The target was the CATRA-Associated Small Protein domain-containing protein from Micromonosporaceae.

Target sequence: MTTAREIIFRAVAEETDLLLSRVETWQLPPDRWPAVDAALAEVAGAMAAGDAAALRSAAALLESTGPGRITRLGAEPPQGPPPPIRDRIVRIAHRRSEPPPPSPESESDGND

Starting nanobody, numbered sequentially along the chain: QVQLQESGGGLVQPGGSLRLSCAASGRIFSRSLMSWFRQAPGKEREFVAVALPSGRTTFYADSVQGRFTVSRDDAKNTVYLQMNSLKPEDTAVYYCAILILDDSGREVAYWGQGTQVTVSA

Predicted structure:
């Protein structure tokens, strides 16, 4: 049975997935990507916990790390997400859309 | 303080259609979810449909997908549920719910009083 609490979480997760798609297109100086990665870790934790409030906070933090309207003079050339960060984005999105994997203890249900 | 009033329920034959409305009064936050739940006799209340803010995204319980359509009119603070191809198992009290995750992270649900939908031959 789907509850009101679960519906709120699914709504925030949907909005977060759209944000993650935008993050993949970001162009930032290399020294900005560690803050993006820290915010992505918060997103991943909130997704795993099923916690809508935590997820909205993590998404807001993530969005705040993104491109602004002002570019600092002397900043290094912008780049897309470094490979470890791109890999994290993929894992967050993949985990949400995939059914839970069977646990090792439940393998006997499917084969023996 | 949000007050919700459902309307449009009634008795209908299988295969028929009904349109439910839910008017909200009071303060409605822009990020509120407008949704429908239902409760059949002897069963737990179950999710039916939700319209997300900005009007782009809806989702439905599997049991009503393709038959029911939720929509919202933010100018009127009203959510609708168009129910087509009704079946006896759709018989229930239908509740409007406004769901909010506020800026403090508090999850709040406002419930209407419900409107009866009965599908029988």
């Amino acid at each position: 049975m789907t509850t009101a609490r679960e519906i709120i979480f699914r709504a925030v997760a949907e909005e977060t997935d759209l944000l993650l798609s935008r993050v993949e297109t970001w162009q930032l100086p290399p020294d900005r990507w560690p803050a993006v990665d820290a915010a992505l870790a918060e997103v991943a934790g909130a997704m795993a916990a099923g916690d809508a409030a935590a997820l909205r906070s993590a998404a807001a933090l993530l969005e705040s790390t993104g491109p602004g309207r002002i570019t600092r003079l002397g900043a290094e050339p912008p780049q897309g997400p470094p490979p470890p960060i791109r890999d994290r984005i993929v894992r967050i999105a993949h985990r949400r859309s995939e059914p839970p994997p069977p646990s090792p203890e439940s393998e006997s249900d499917g084969n023996d | 303080q949000v007050q919700l009033q459902e309307s449009g329920g009634g008795l209908v034959q299988p295969g028929g259609s009904l349109r439910l409305s839910c008017a909200a009064s009071g303060r409605i936050f822009s990020r509120s979810l407008m949704s429908w739940f239902r409760q059949a006799p002897g069963k737990e209340r179950e999710f039916v449909a939700v319209a997300l803010p900005s009007g782009r995204t809806t989702f439905y319980a599997d049991s009503v997908q393709g038959r029911f359509t939720v929509s919202r009119d933010d100018a009127k603070n009203t959510v609708y549920l168009q129910m087509n191809s009704l079946k006896p198992e759709d018989t229930a009290v239908y509740y409007c719910a406004i769901l909010i995750l506020d800026d403090s992270g508090r999850e709040v649900a406002y419930w209407g009083q419900g409107t009866q939908v009965t599908v029988s031959a």

All structures and changes in binding described here were predicted, not measured.

The first round changed the binder's glutamate 107 to proline. This CDR3 glutamate had lain against the target's Arg5 and Ile8, forming a salt bridge with Arg5. Scored against the target, the variant showed essentially no change in predicted affinity, and the starting design remained the template. Pro107 still touched Arg5 and made backbone hydrogen bonds to the target's Ser108, so the salt bridge appeared dispensable.

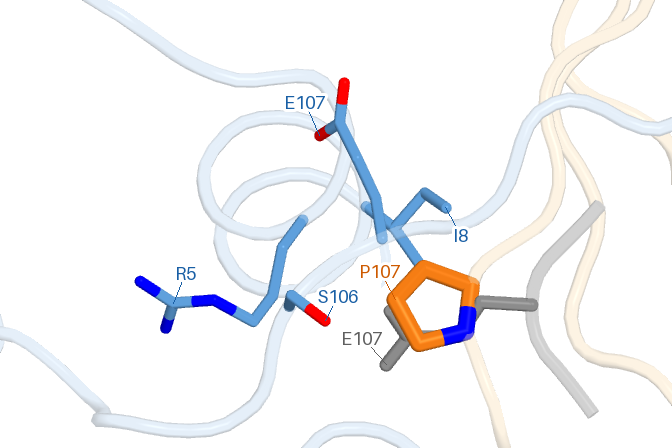
Glutamate 107 to proline near the target's Arg5 and Ile8, with the old side chain in gray, the new one in orange and target residues in blue. Each close-up shows one of several predicted models, with close polar atoms joined by dashes; only those that persist from model to model count as bonds in the text.

Next came leucine 52 to serine in CDR2, where the leucine had rested on the target's Ala11 and Glu14. With this substitution, the modelled complex seemed more loosely bound, and it was set aside. Ser52 formed a hydrogen bond to the target's Glu15, which probably did not repay the lost nonpolar contact in this setting.

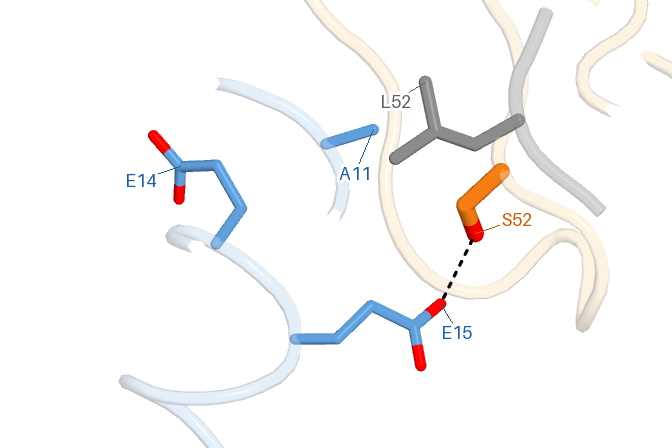
Leucine 52 to serine, with the target's Ala11, Glu14 and Glu15.

Round three changed isoleucine 100 to tyrosine, at a CDR3 position that only grazed the target's Ile8. The substitution seemed to enhance predicted affinity, and the variant became the template. Tyr100 made equally little contact, while the binder's Arg31 stopped packing against the target's Arg56. These contacts did not clearly explain the gain.

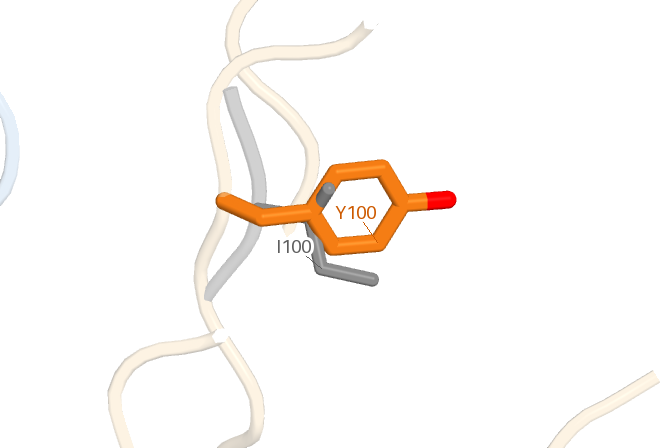
Isoleucine 100 to tyrosine, with no target residue near enough to be drawn.

Round four combined proline 53 to leucine in CDR2 with leucine 101 to tyrosine and alanine 109 to glycine in CDR3. Pro53 had brushed the target's Glu15, and Ala109 had no steady partner. Leu101 had contacted the target's Ala52, Ala53 and Arg56, with a backbone hydrogen bond to the last. Predicted binding strength was far lower than for the template, which was retained. No reliable pose emerged. Crowding by tyrosine or altered loop flexibility could have been responsible, but the substitutions could not be separated.

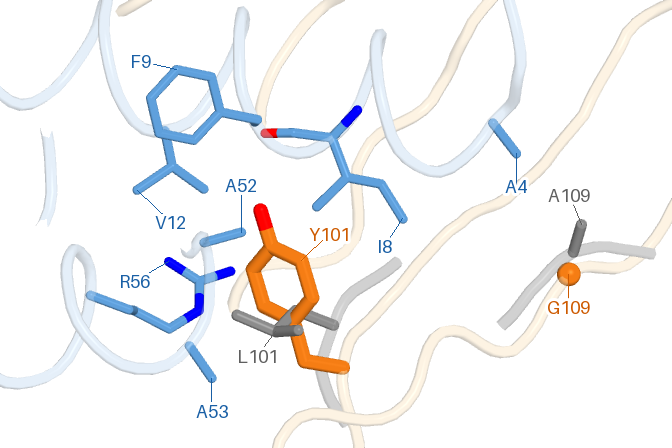
Leucine 101 to tyrosine and alanine 109 to glycine, with target residues including Ile8, Ala52, Ala53 and Arg56.

Round five brought together leucine 52 to serine, threonine 57 to valine and glutamate 107 to proline. On the target, Leu52 had touched Ala11 and Glu14, Thr57 in CDR2 had touched Glu14, and Glu107 had engaged Arg5 and Ile8. Binding was assessed as stronger than the template's in the prediction, and all three were carried forward.

The pose shifted. The binder's Ser52 and Ser54 both hydrogen-bonded to the target's Glu15, Val57 lay along Glu14 and Glu15, and Pro107 met Ala4 and Arg5. The binder's Arg31 lost a salt bridge to Glu15. Valine may have suited the nonpolar stems of the glutamates, but it was never tested alone. Since neither of the other substitutions had helped singly, the gain could be credited only to the combination.

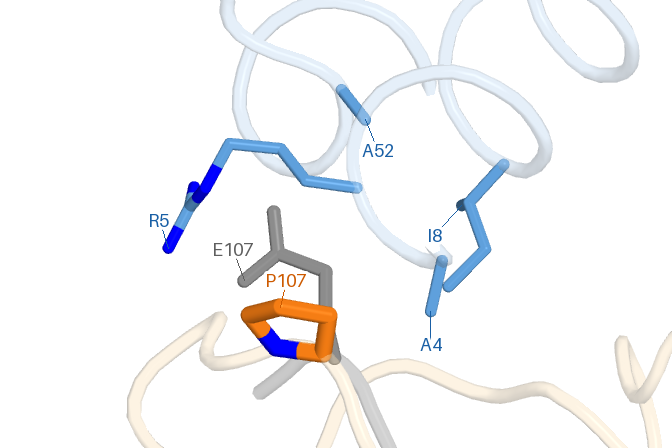
Glutamate 107 to proline, with the target's Ala4, Arg5, Ile8 and Ala52.

Round six tried arginine 31 to threonine, serine 52 to aspartate and valine 57 to leucine. Arg31, in CDR1, had made a backbone hydrogen bond to the target's Arg56 and sat close to its like charge. Ser52 had bonded to the target's Glu15, and Val57 had covered Glu14 and Glu15. The variant showed a loss in computed affinity and was dropped. Leu57 kept both contacts, but Thr31 hardly reached the target, and Asp52 put a negative charge beside Glu15, which lost its bonds to positions 52 and 54. Repulsion was a plausible contributor.

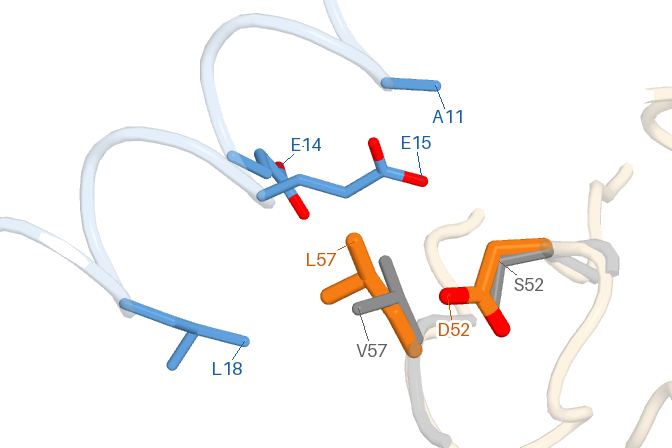
Valine 57 to leucine and serine 52 to aspartate, with the target's Ala11, Glu14, Glu15 and Leu18.

Round seven changed serine 54 to glycine, at a CDR2 position that hydrogen-bonded to the target's Glu15. The predicted complex seemed more tightly bound, and this variant became the template. Gly54 had no steady contact, and the binder's Arg56 no longer touched the target's Leu18. The contacts offered no explanation, although glycine may have let the loop turn with less strain.

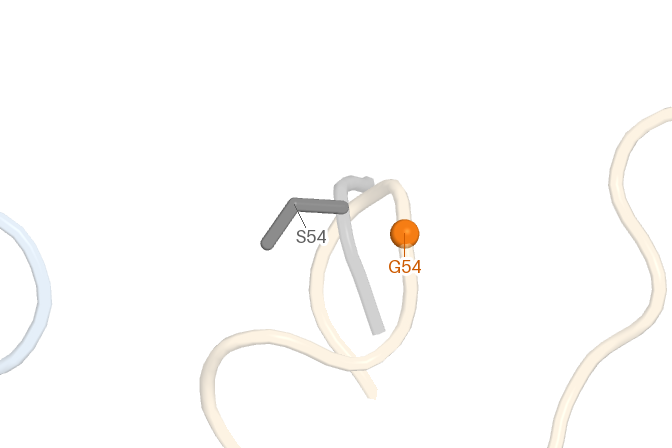
Serine 54 to glycine, with no target residue within drawing range.

Round eight combined valine 50 to leucine, serine 52 to arginine and tyrosine 110 to serine. Val50, in CDR2, had rested on the target's Ile7, and Ser52 had bonded to Glu15. Tyr110, in CDR3, had touched the target's Gly110 and Asn111. Together the substitutions seemed to diminish predicted affinity sharply, and none was kept. Leu50 still met Ile7 and Arg52 formed a salt bridge with Glu15, but Ser110 had no steady partner. The binder's Leu33 and Phe37 both lost Ile7, suggesting that the larger side chains had disturbed the hydrophobic packing.

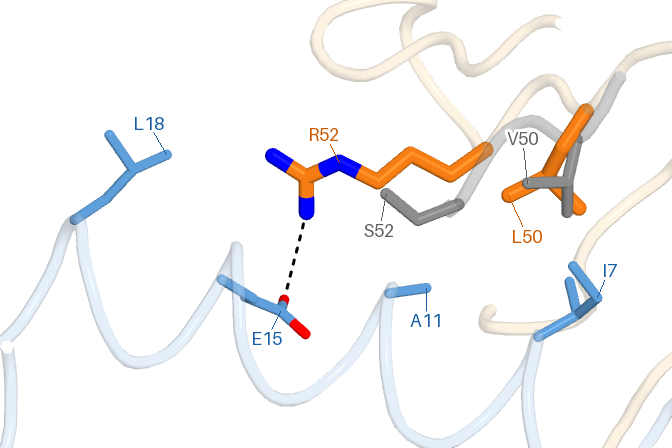
Serine 52 to arginine and valine 50 to leucine, with the target's Ile7, Ala11, Glu15 and Leu18.

Round nine tested leucine 33 to methionine, valine 50 to isoleucine and valine 57 to threonine. Leu33, in CDR1, had spanned the target's Ile7, Ile8 and Ala11, while Val50 had touched Ile7 and Val57 had touched Glu14 and Glu15. Computed binding strength fell far below that of the template, which stood. Thr57 contacted the target's Glu14 and Leu18. Met33 and the binder's Phe37 lost Ile7, and Ile50 only skimmed it. Poorer packing around Ile7 was again a likely cause, though no single substitution could be blamed.

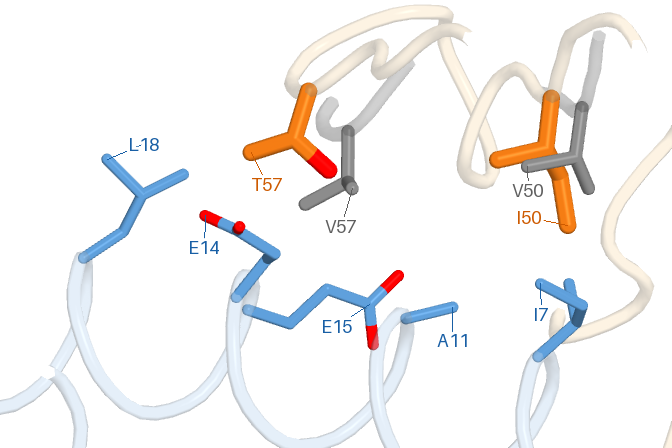
Valine 57 to threonine and valine 50 to isoleucine, with target residues including Ile7, Glu14, Glu15 and Leu18.

Round ten changed arginine 31 to tryptophan. The arginine had leaned on the target's Arg56 and made a backbone hydrogen bond to it. This variant's binding was predicted to be stronger than the template's, and it took over that role. Trp31 reached across the target's Ile8, Val12, Glu15 and Arg56 and hydrogen-bonded to Glu15. The indole probably suited this mixed surface because it could cover nonpolar side chains and donate a hydrogen bond without bringing positive charge near the target's arginine.

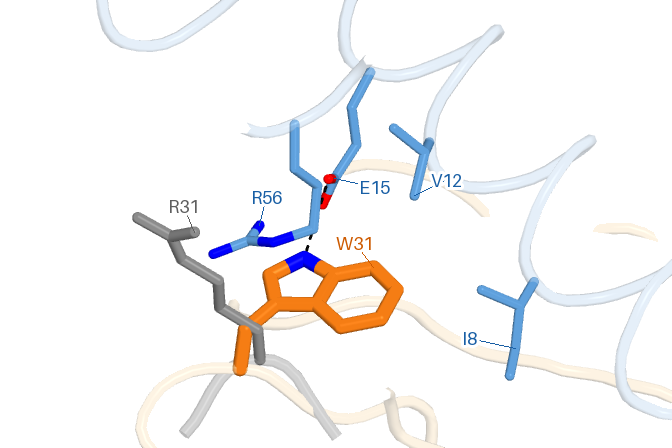
Arginine 31 to tryptophan, with the target's Ile8, Val12, Glu15 and Arg56.

Round eleven combined leucine 33 to arginine, valine 57 to threonine and leucine 101 to serine. On the target, Leu33 had touched Ile7, Ile8 and Ala11, Val57 had touched Glu14 and Glu15, and Leu101 had touched Ile8, Ala52 and Ala53. The variant showed a large loss in predicted affinity and was discarded. It could not be placed on the target with confidence. Replacing three nonpolar residues with polar or charged ones had probably removed too much hydrophobic contact.

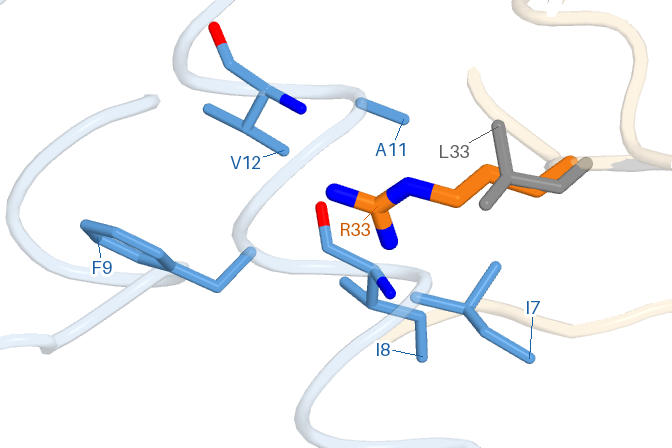
Leucine 33 to arginine, laid onto the earlier design's pose, with target residues including Ile7, Ile8 and Ala11.

Round twelve changed only leucine 33 to tyrosine, at the position spanning the target's Ile7, Ile8 and Ala11. The modelled complex seemed much more loosely bound, so leucine stayed. Tyr33 gained a hydrogen bond to the target's Arg56 but lost Ile7. The binder's Trp31 also lost Ile8, Val12 and its bond to Glu15, suggesting that the new ring had displaced it.

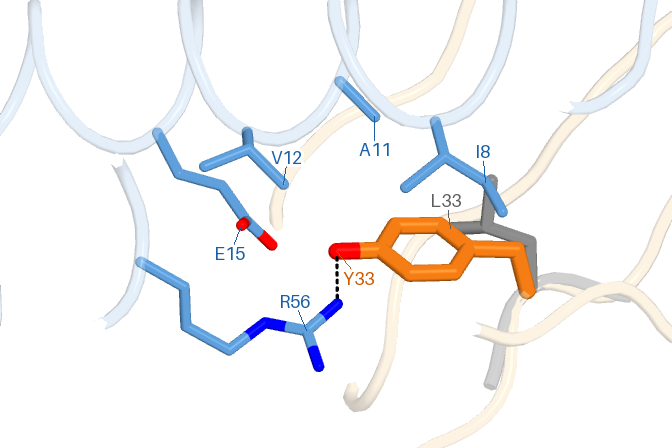
Leucine 33 to tyrosine, with the target's Ile8, Ala11, Val12, Glu15 and Arg56.

Round thirteen made three CDR2 substitutions: valine 50 to isoleucine, valine 57 to threonine and phenylalanine 59 to histidine. Val50 had met the target's Ile7, Val57 its Glu14 and Glu15, and Phe59 its Ile7, Arg10 and Ala11. The set seemed to diminish computed affinity greatly and was not kept. Thr57 added a contact with the target's Leu18, but His59 retained only Arg10, Ile50 scarcely reached Ile7, and the binder's Phe47 lost it. Uncovering Ile7 probably mattered, although the individual shares were unknown.

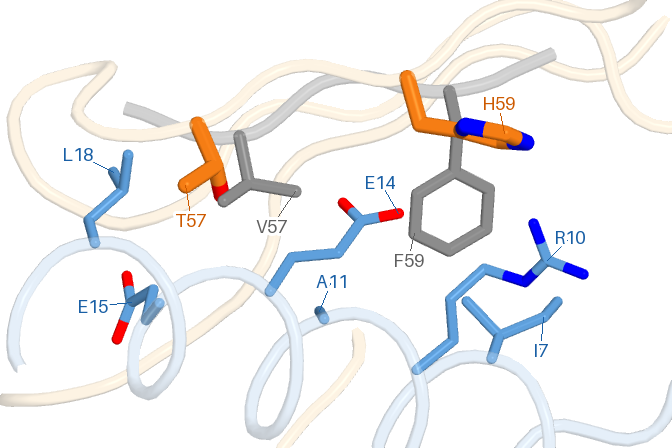
Valine 57 to threonine and phenylalanine 59 to histidine, with target residues including Ile7, Arg10, Ala11 and Glu14.

Round fourteen tried leucine 33 to methionine, valine 57 to histidine and phenylalanine 59 to tryptophan. Leu33 and Phe59 had shared the target's Ile7 and Ala11, also reaching Ile8 and Arg10 respectively, while Val57 lay on Glu14 and Glu15. Predicted binding strength was far lower than for the template, which was unchanged. Trp59 preserved the phenylalanine's contacts, but Met33 kept only Ala11, and His57 traded Glu15 for Leu18. The binder's Ser52 also lost Glu15. The combination apparently weakened both the hydrophobic and the polar parts of the interface.

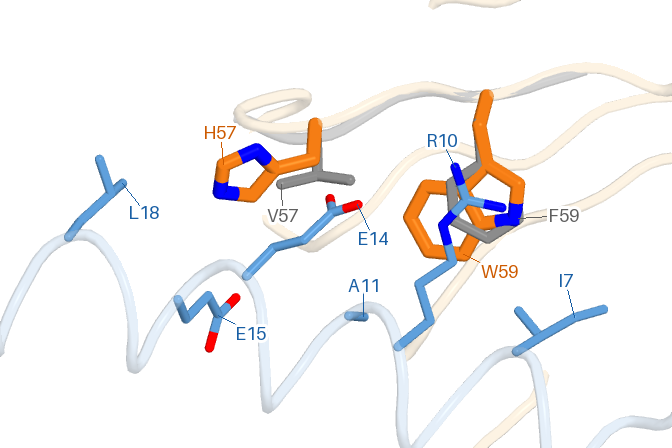
Phenylalanine 59 to tryptophan and valine 57 to histidine, with target residues including Ile7, Arg10, Glu14 and Leu18.

Round fifteen tested serine 52 to arginine alone. The serine had touched and hydrogen-bonded to the target's Glu15. Binding was computed to be weaker than the template's, and serine stayed. Arg52 formed a salt bridge with Glu15, but the binder's Arg56 lost its own, and Trp31 stopped packing against that glutamate. The new arginine seemed to compete for a partner that was already well served.

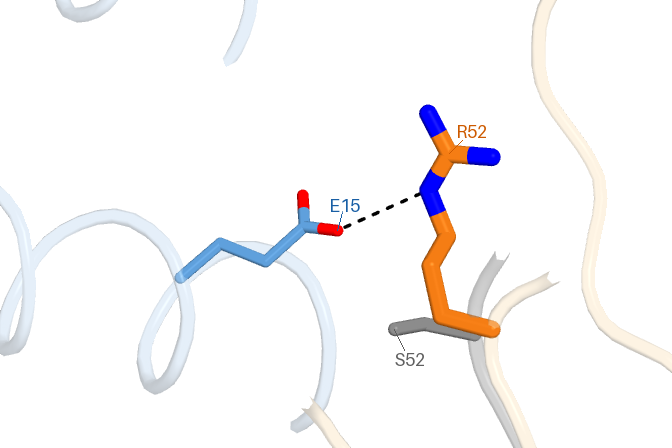
Serine 52 to arginine, with the target's Glu15.

Round sixteen changed leucine 101 to isoleucine, where the leucine had contacted the target's Ile8, Ala52 and Ala53. The variant showed no appreciable change in predicted affinity, and the template kept leucine. Ile101 held the same contacts and added the target's Arg56, suggesting that either aliphatic shape could fill this site.

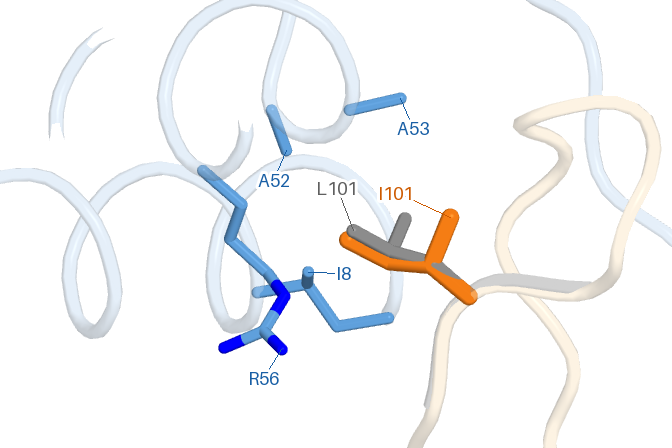
Leucine 101 to isoleucine, with the target's Ile8, Ala52, Ala53 and Arg56.

Round seventeen changed serine 52 to lysine, again replacing a hydrogen-bond partner of the target's Glu15. The predicted complex seemed far more loosely bound, and the substitution was dropped. Lys52 formed a salt bridge with Glu15, while the binder's Phe37 lost the target's Ile7. A long, charged side chain probably fitted poorly here, although the contacts did not fully explain the size of the loss.

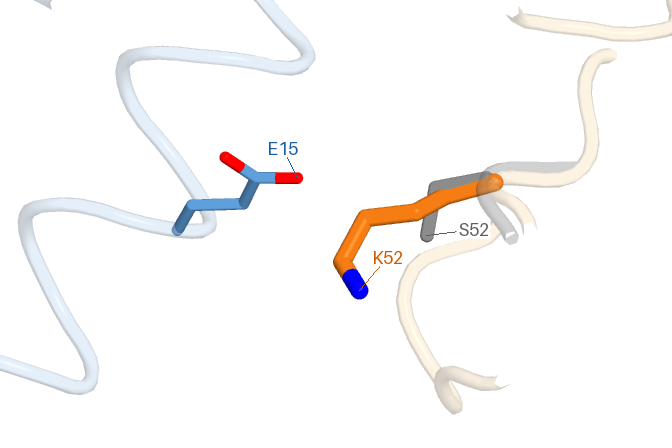
Serine 52 to lysine, with the target's Glu15.

The best design was the template from round ten, which carried Trp31, Ser52, Gly54, Val57, Tyr100 and Pro107. It was predicted to bind far better than the starting nanobody, with a confidently modelled interface.

Final sequence: QVQLQESGGGLVQPGGSLRLSCAASGRIFSWSLMSWFRQAPGKEREFVAVASPGGRVTFYADSVQGRFTVSRDDAKNTVYLQMNSLKPEDTAVYYCAILYLDDSGRPVAYWGQGTQVTVSA

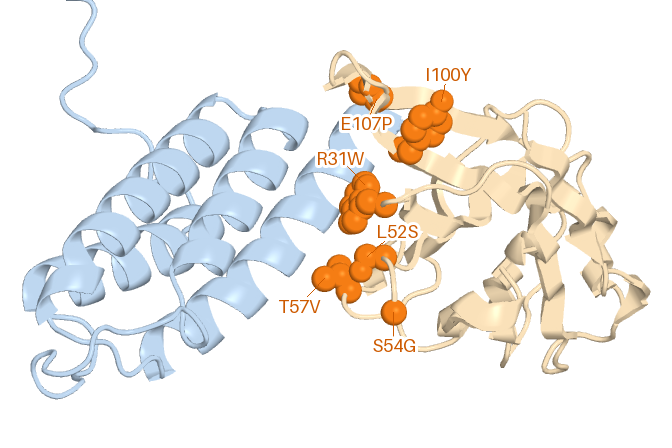
The whole final complex, with the target in pale blue, the binder in pale orange and the side chains that differ from the start as orange spheres.

The predictions favored close nonpolar packing on the target's helical Ile7, Ile8 and Ala11. The binder supplied this through Leu33, Val50, Phe59, Leu99 and the framework residues Phe37 and Phe47. Leucine or isoleucine at 101 bridged the target's Ile8, Ala52 and Ala53, and tryptophan at 31 extended the coverage to Val12. The target's Glu15 was best served by hydrogen bonds from Trp31 and Ser52 and a salt bridge from the binder's Arg56, with Val57 alongside. Ser52 was favored only in combination with other substitutions. Gly54 and Tyr100 helped for reasons the contacts left unclear.

The predictions argued against replacing Leu33, loosening the packing around the target's Ile7, or placing a charged residue at binder position 52, even one able to form a salt bridge.